The target was the copper chaperone CopZ from Actinomycetes, or possibly one domain of it. The site addressed by the binder, a nanobody, centred on a helix bearing alanines and glutamates and extended to neighbouring helix, loop and strand residues.

Target sequence: MSSTLQLTVRGMHCGSCALLIDDALAGLPGVIDSRTSTRAGRSTVTHDHRTAEFEIIAAIEELGYRAEPAVG

Starting nanobody: QVQLQESGGGLVQAGGSLKLSCTASGLTSTIVRMGWFRQIARKKREFVASIFTILGRTNYLDSVKGRFIISRDDAKNTLYLQMNSLKPEDTAVYYCAAARRAWDDEDESNYDYWGQGTQVTVSS

Co-folded model of the target and the binder:
């Protein structure tokens, strides 16, 4: 069973920031898909039980970006 | 709650080595970052090294890079700091710390849990 997580991501200032985030998330065992947009300041992550929401947020923050669940 | 307990400190001659350990207990599954800080007398705590549990990245204070190695044994919930080529200026109380967020690993205010510290003294 998988879930979709919507994140607001701050600090993405270059064209390669979204690729870095998506590459890092692709390496996590429970991340099925991720799509990060620098322009929108957002990341959409499909994941299962092997990777929790707080782990996805922590991975993005480890790279130097601020990540929080999107409102609304 | 997470409890952290350091060990492995002591007195060593310049050029020597020590390995610090920090055992974590409690709700450790929420920890995404662990690190070492040190306090030299009458100064604020100084970041030494950190390790992230999710992507496995490490970070080091420039002056210890190449001499200190941070590592973790997930099965034992234990953080290590291998300190090689020790200098008198490495003399400090070393603190183990852990955080539930990965943001800004060099700022002590972003760590949620702290050990009581272990003294390292490097004689010339």
């Amino acid at each position: 069973m998988s879930s979709t997580l919507q994140l607001t991501v701050r600090g993405m200032h270059c064209g390669s920031c979204a690729l870095l985030i998506d590459d890092a998330l692709a390496g996590l065992p429970g991340v099925i898909d991720s799509r990060t947009s620098t322009r929108a300041g957002r990341s959409t992550v499909t994941h299962d039980h092997r990777t929790a929401e707080f782990e996805i947020i922590a991975a993005i923050e480890e790279l130097g970006y601020r990540a929080e669940p999107a409102v609304g | 709650q997470v409890q952290l307990q350091e060990s492995g400190g002591g007195l060593v001659q310049a050029g020597g080595s020590l390995k610090l350990s920090c055992t974590a207990s409690g709700l450790t599954s929420t920890i995404v970052r662990m690190g070492w800080f040190r306090q030299i007398a009458r100064k604020k705590r100084e970041f030494v090294a950190s390790i992230f549990t999710i992507l496995g990245r490490t970070n080091y204070l420039d002056s210890v890079k190449g001499r200190f190695i941070i590592s973790r044994d997930d099965a034992k919930n234990t953080l290590y700091l291998q300190m090689n080529s020790l200098k008198p200026e490495d003399t400090a109380v070393y603190y183990c710390a852990a955080a539930r967020r990965a943001w800004d690993d060099e700022d002590e205010s972003n760590y949620d849990y702290w050990g009581q510290g272990t003294q390292v003294t490097v004689s010339s």

All structures and binding outcomes were computed, and they describe the quality of a predicted interface with no experiment behind them. Residues are numbered sequentially along each chain, without an antibody numbering scheme. Each variant carried one change to the incumbent, the best binder up to that point.

With W103H, in CDR3, predicted binding to the target rose sharply. The tryptophan had lain against target G64, Y65 and R66, whereas the histidine kept R66 and met target E61. In CDR2, binder G56 also gained a backbone hydrogen bond to target E62. A smaller, polar ring may have suited the charged surface around it better. This variant became the incumbent.

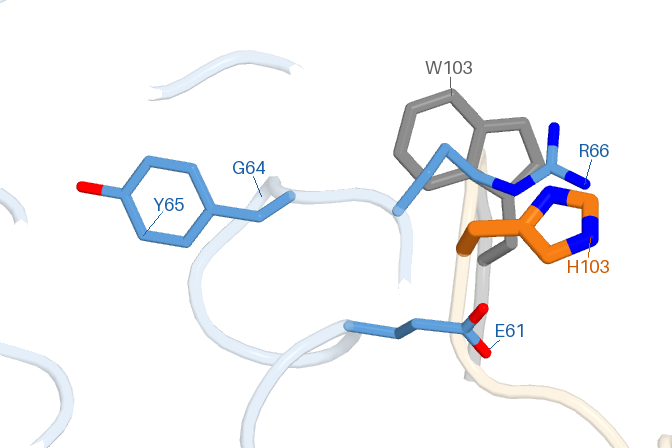
W103H beside target E61, G64, Y65 and R66, with the old side chain in gray, the new one in orange and target residues in blue. Dashes in these pictures mark polar contacts in a single prediction; the text follows the consensus of the predictions, so the two can differ.

Next to the incumbent, the F52Y variant was predicted to bind worse. Either ring at this CDR2 position rested on target E62, so the contacts did not explain the cost of the added hydroxyl. Phenylalanine was retained.

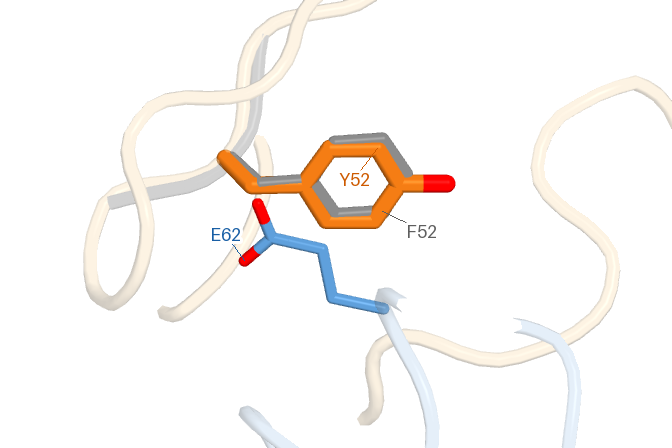
F52Y shown with target E62.

According to the prediction, the R101N variant bound far worse than the incumbent. The CDR3 arginine had formed salt bridges with target E61 and E68 and a hydrogen bond to the backbone of target A67, despite lying near the positive charge of target R66. Asparagine only grazed E61, presumably because it lacked the length and charge to link the glutamates. The change was discarded.

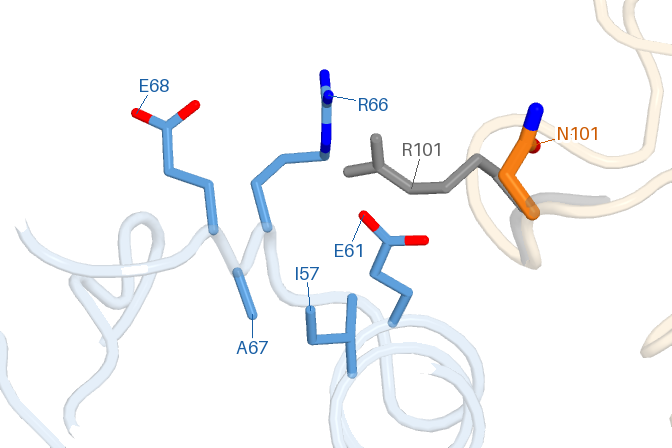
R101N among target I57, E61, R66, A67 and E68.

Modelled binding dropped steeply with H103L. Leucine kept the histidine's contacts with target E61 and R66 and added target G64. CDR2 also shifted: binder F52 gained target A58 and A59, binder I54 lost target L28 and A59, and binder L55 exchanged target A24 for L28. A purely nonpolar side chain may have been a poor match for the charged residues beside it, although the rearrangement could also have contributed. Histidine stayed.

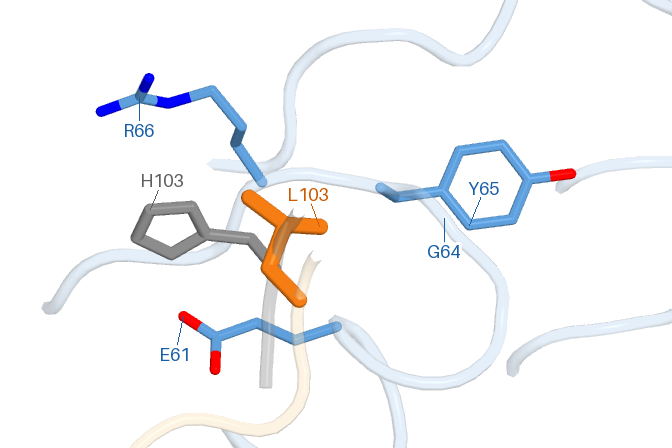
H103L beside target E61, G64, Y65 and R66.

Compared with the incumbent, the R101Y variant was expected to bind much more weakly. Tyrosine made only marginal contact with target E61 and reproduced neither the arginine's salt bridges nor its bond to target A67. Binder H103 gained a hydrogen bond to E61, while binder A102 lost its backbone bond to the same residue. A large polar side chain thus appeared to be no substitute for a positive one, and arginine was kept.

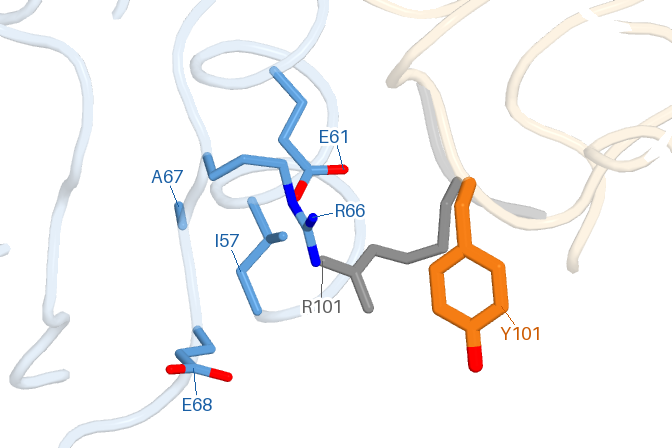
R101Y with target I57, E61, R66, A67 and E68.

The prediction had the G56D variant binding far worse than the incumbent. The backbone hydrogen bond from this CDR2 position to target E62 survived, but neighbouring binder R57 lost contact with target L63. Aspartate brought a negative charge close to a glutamate and may also have strained a loop shape that glycine adopts easily. It was not carried forward.

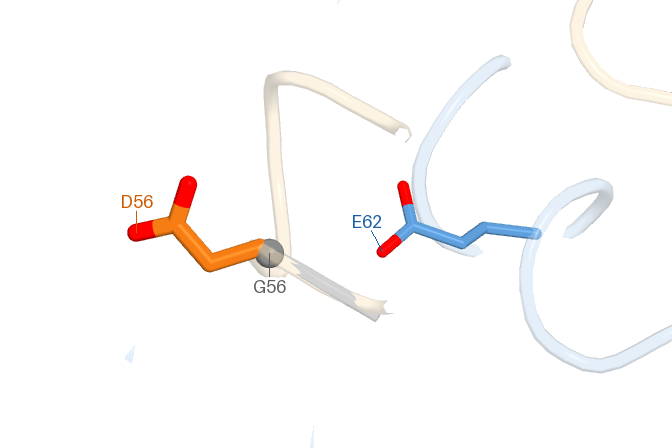
G56D next to target E62.

Given I54M, in CDR2, computed binding stayed about level. Methionine preserved the isoleucine's contacts with target L28, E55 and A59 and also reached target A58. The patch seemed to accept either a branched or an unbranched hydrophobic side chain, but the added contact brought no clear benefit, and the incumbent stood.

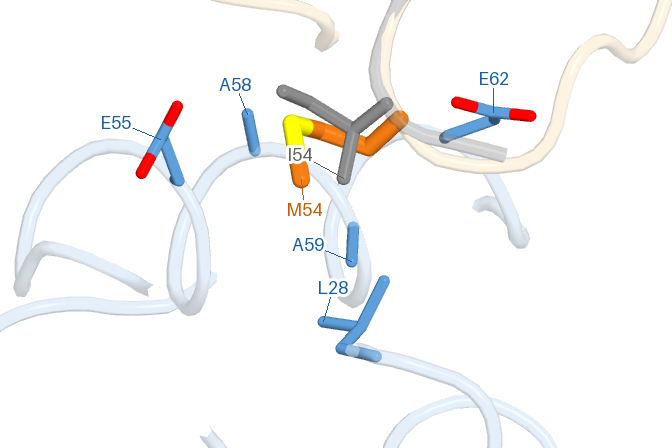
I54M against target L28, E55, A58, A59 and E62.

Relative to the incumbent, the I54N variant was predicted to bind far worse. It could not be placed reliably on the target, so its contacts could not be read. Since methionine had been tolerated, the likely difficulty was a short polar amide where isoleucine had covered nonpolar target L28 and A59. Isoleucine remained.

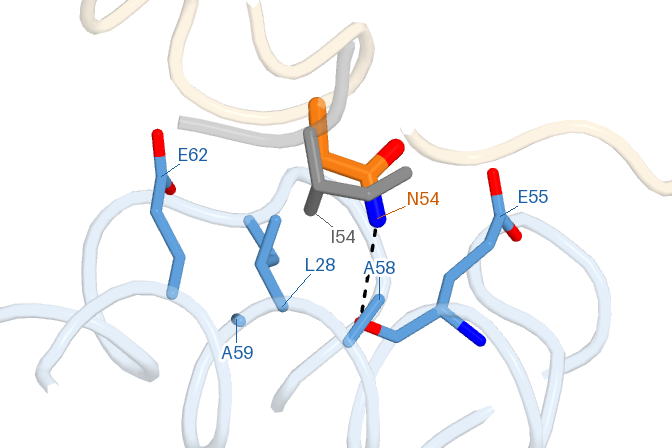
I54N shown with target L28, E55, A58, A59 and E62.

According to the prediction, the T30L variant bound about as well as the incumbent. Threonine in CDR1 had only brushed target F54, and leucine settled against that ring. The pairing was chemically reasonable, but it perhaps lay too near the edge of the interface to matter. The change was not adopted.

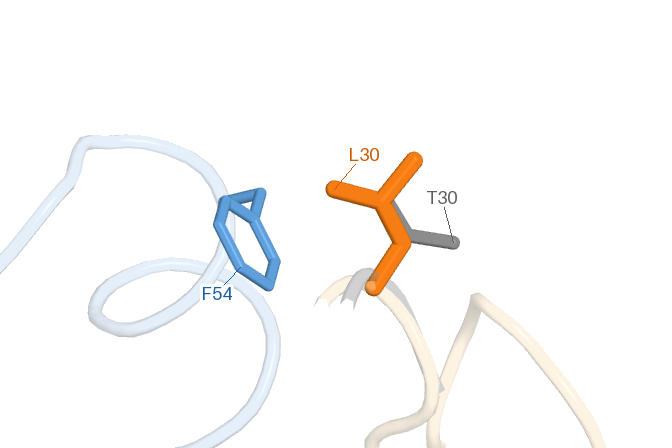
T30L beside target F54.

Predicted binding fell heavily with A102M. The CDR3 alanine had fitted against target A58, E61 and E62 while its backbone hydrogen-bonded to E61. With methionine, no dependable arrangement of the complex emerged. The loop probably approached the helix too closely here to admit a long side chain, and alanine was kept.

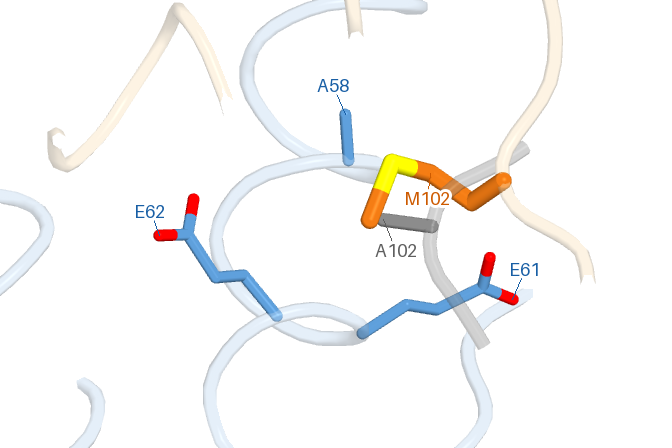
A102M with target A58, E61 and E62.

Set against the incumbent, the G56A variant bound worse in the model. Alanine lost the backbone hydrogen bond to target E62 and was left scarcely in contact with it. Because a neutral methyl group was also unfavorable, charge alone could not account for both results at this position. A need for glycine's small size or backbone freedom would fit both, and glycine stayed in place.

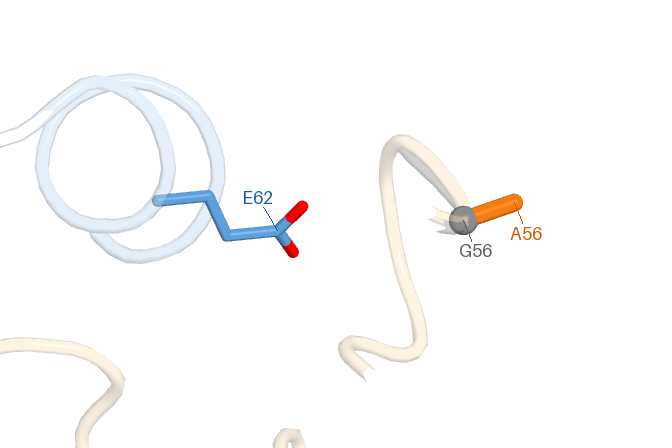
G56A next to target E62.

By the prediction, the L55F variant bound the target better than the incumbent. Phenylalanine in CDR2 kept the leucine's contacts with target A24, A59, E62 and L63 and its backbone hydrogen bond to E62, and it extended to target L28. Binder I54 gave up L28 but gained target A58 and a backbone hydrogen bond to E62. Binder R57 lost contact with L63, as did binder A102 with E62. The larger ring plausibly filled this mostly hydrophobic patch more completely. The variant, now W103H/L55F, became the incumbent.

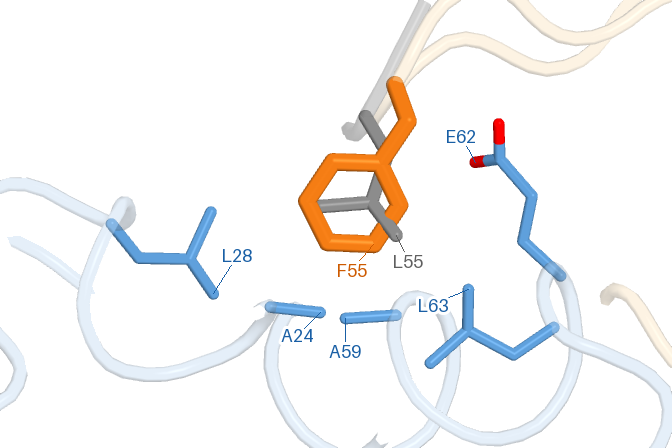
L55F among target A24, L28, A59, E62 and L63.

With F55I, modelled binding dropped sharply. Isoleucine held on to target A59, E62 and L63, including the backbone hydrogen bond, but did not reach target A24 or L28. Binder I54 returned to L28 and lost its contact with target A58 and its bond to E62, while binder A102 regained E62. Leucine and phenylalanine had both touched A24, which suggested that reach across the patch mattered as well as hydrophobicity. Phenylalanine was retained.

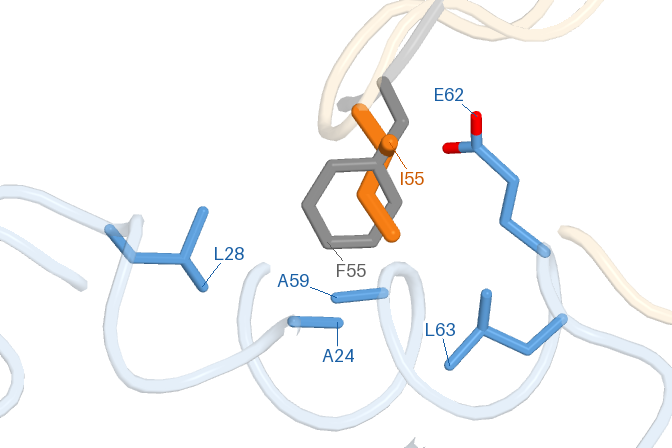
F55I among target A24, L28, A59, E62 and L63.

Next to the incumbent, which now carried F55, a repeat of F52Y was predicted to bind about equally well. Tyrosine again lay against target E62, as phenylalanine did. The same change had been unfavorable earlier, so its effect may have depended on the rest of CDR2, though the contacts did not show how. The incumbent was unchanged.

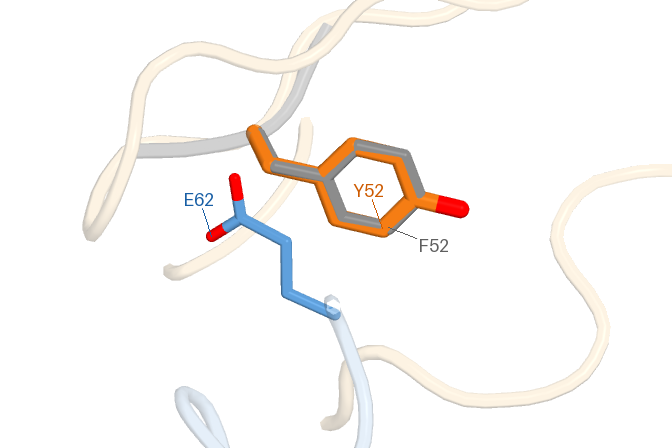
F52Y beside target E62.

According to the prediction, the D104F variant bound far worse than the incumbent. The CDR3 aspartate had been only at the fringe of target R66, and phenylalanine made contact with target G64. Binder R57 gained a hydrogen bond to the backbone of target E62, but binder R101 lost its salt bridge to target E68 and binder H103 lost contact with target E61. The bulky ring seemed to have gained its contact at the expense of its CDR3 neighbours, so aspartate was kept.

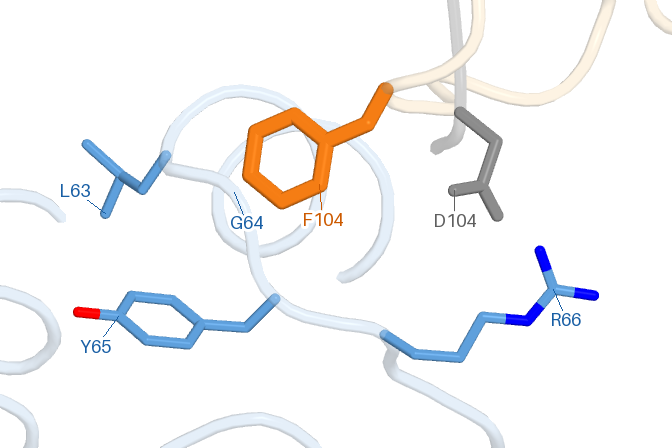
D104F with target L63, G64, Y65 and R66.

Computed binding fell steeply given F52E. The model found no trustworthy placement for this variant, leaving the cause to inference. Glutamate removed the aromatic surface that both phenylalanine and tyrosine had offered to target E62 and put a like charge in its place. The change was rejected.

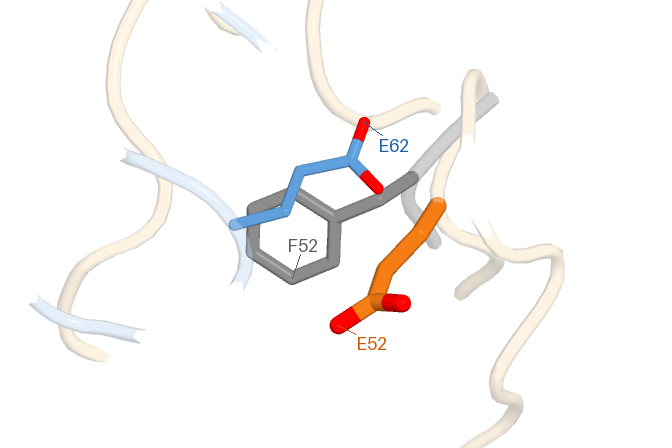
F52E shown with target E62.

Compared with the incumbent, the V32I variant was expected to bind far worse. Both side chains at this CDR1 position touched target F54 and A58, and the only difference elsewhere was a regained contact between binder A102 and target E62. These contacts did not explain so large a loss, although the extra carbon may have crowded a close fit. Valine remained.

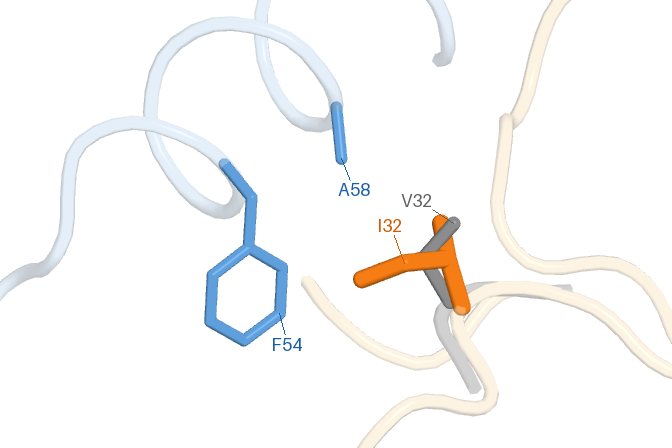
V32I against target F54 and A58.

In the prediction, the R57K variant bound worse than the incumbent. Lysine at this CDR2 position kept the positive charge, the contact with target E62 and the backbone hydrogen bond to it. Arginine's broad guanidinium group may have fitted better, but the contacts showed no difference. Arginine was retained.

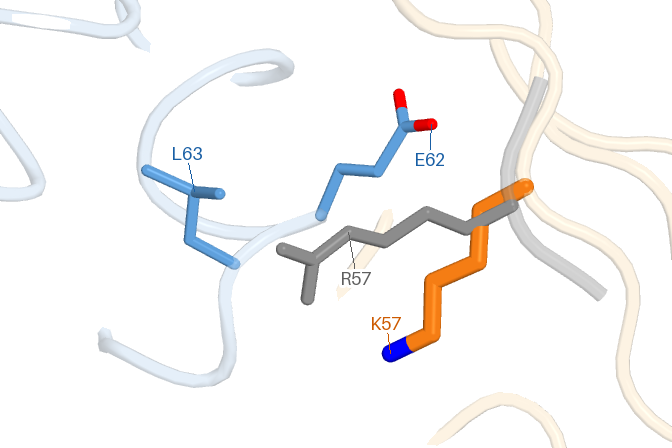
R57K beside target E62 and L63.

The best design overall was W103H/L55F. It was predicted to bind far better than the starting nanobody, and its interface was modelled with confidence.

Final nanobody: QVQLQESGGGLVQAGGSLKLSCTASGLTSTIVRMGWFRQIARKKREFVASIFTIFGRTNYLDSVKGRFIISRDDAKNTLYLQMNSLKPEDTAVYYCAAARRAHDDEDESNYDYWGQGTQVTVSS

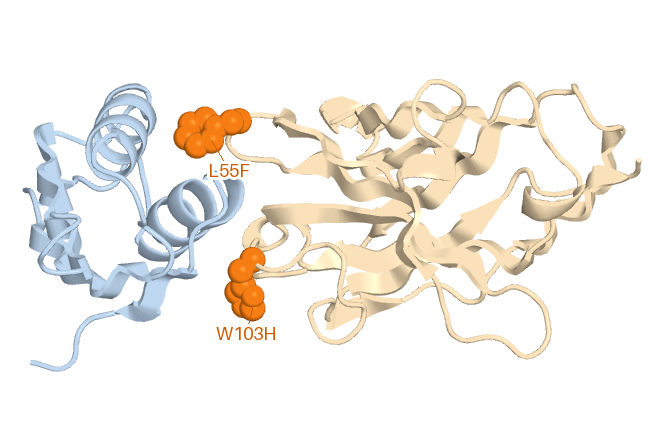
The final complex, with the target in pale blue, the binder in pale orange and the side chains that differ from the start as orange spheres.

Taken together, the predictions favored a binder that met the target's hydrophobic patch with CDR2 and its charged residues with CDR3. In CDR2, this meant phenylalanine at position 55 to span target A24, L28, A59 and L63, a hydrophobic isoleucine or methionine at 54, an aromatic ring at 52, glycine at 56 and arginine at 57. The backbone of binder residues 54 to 57 hydrogen-bonded to target E62. In CDR3, the predictions favored arginine at 101 to bridge target E61 and E68, a small alanine at 102 against the helix, and a compact, polar histidine at 103 beside target E61 and R66. In CDR1, valine was preferred at 32, while position 30 accepted threonine or leucine.

The predictions disfavored acidic residues at binder positions 52 and 56 near target E62, a short polar side chain at 54, reduced reach at 55, loss of the charge at 101, leucine or tryptophan at 103, and added bulk at 32, 56, 102 or 104. New contacts alone did not ensure better predicted binding, particularly when they disturbed the charge pairing made by CDR3.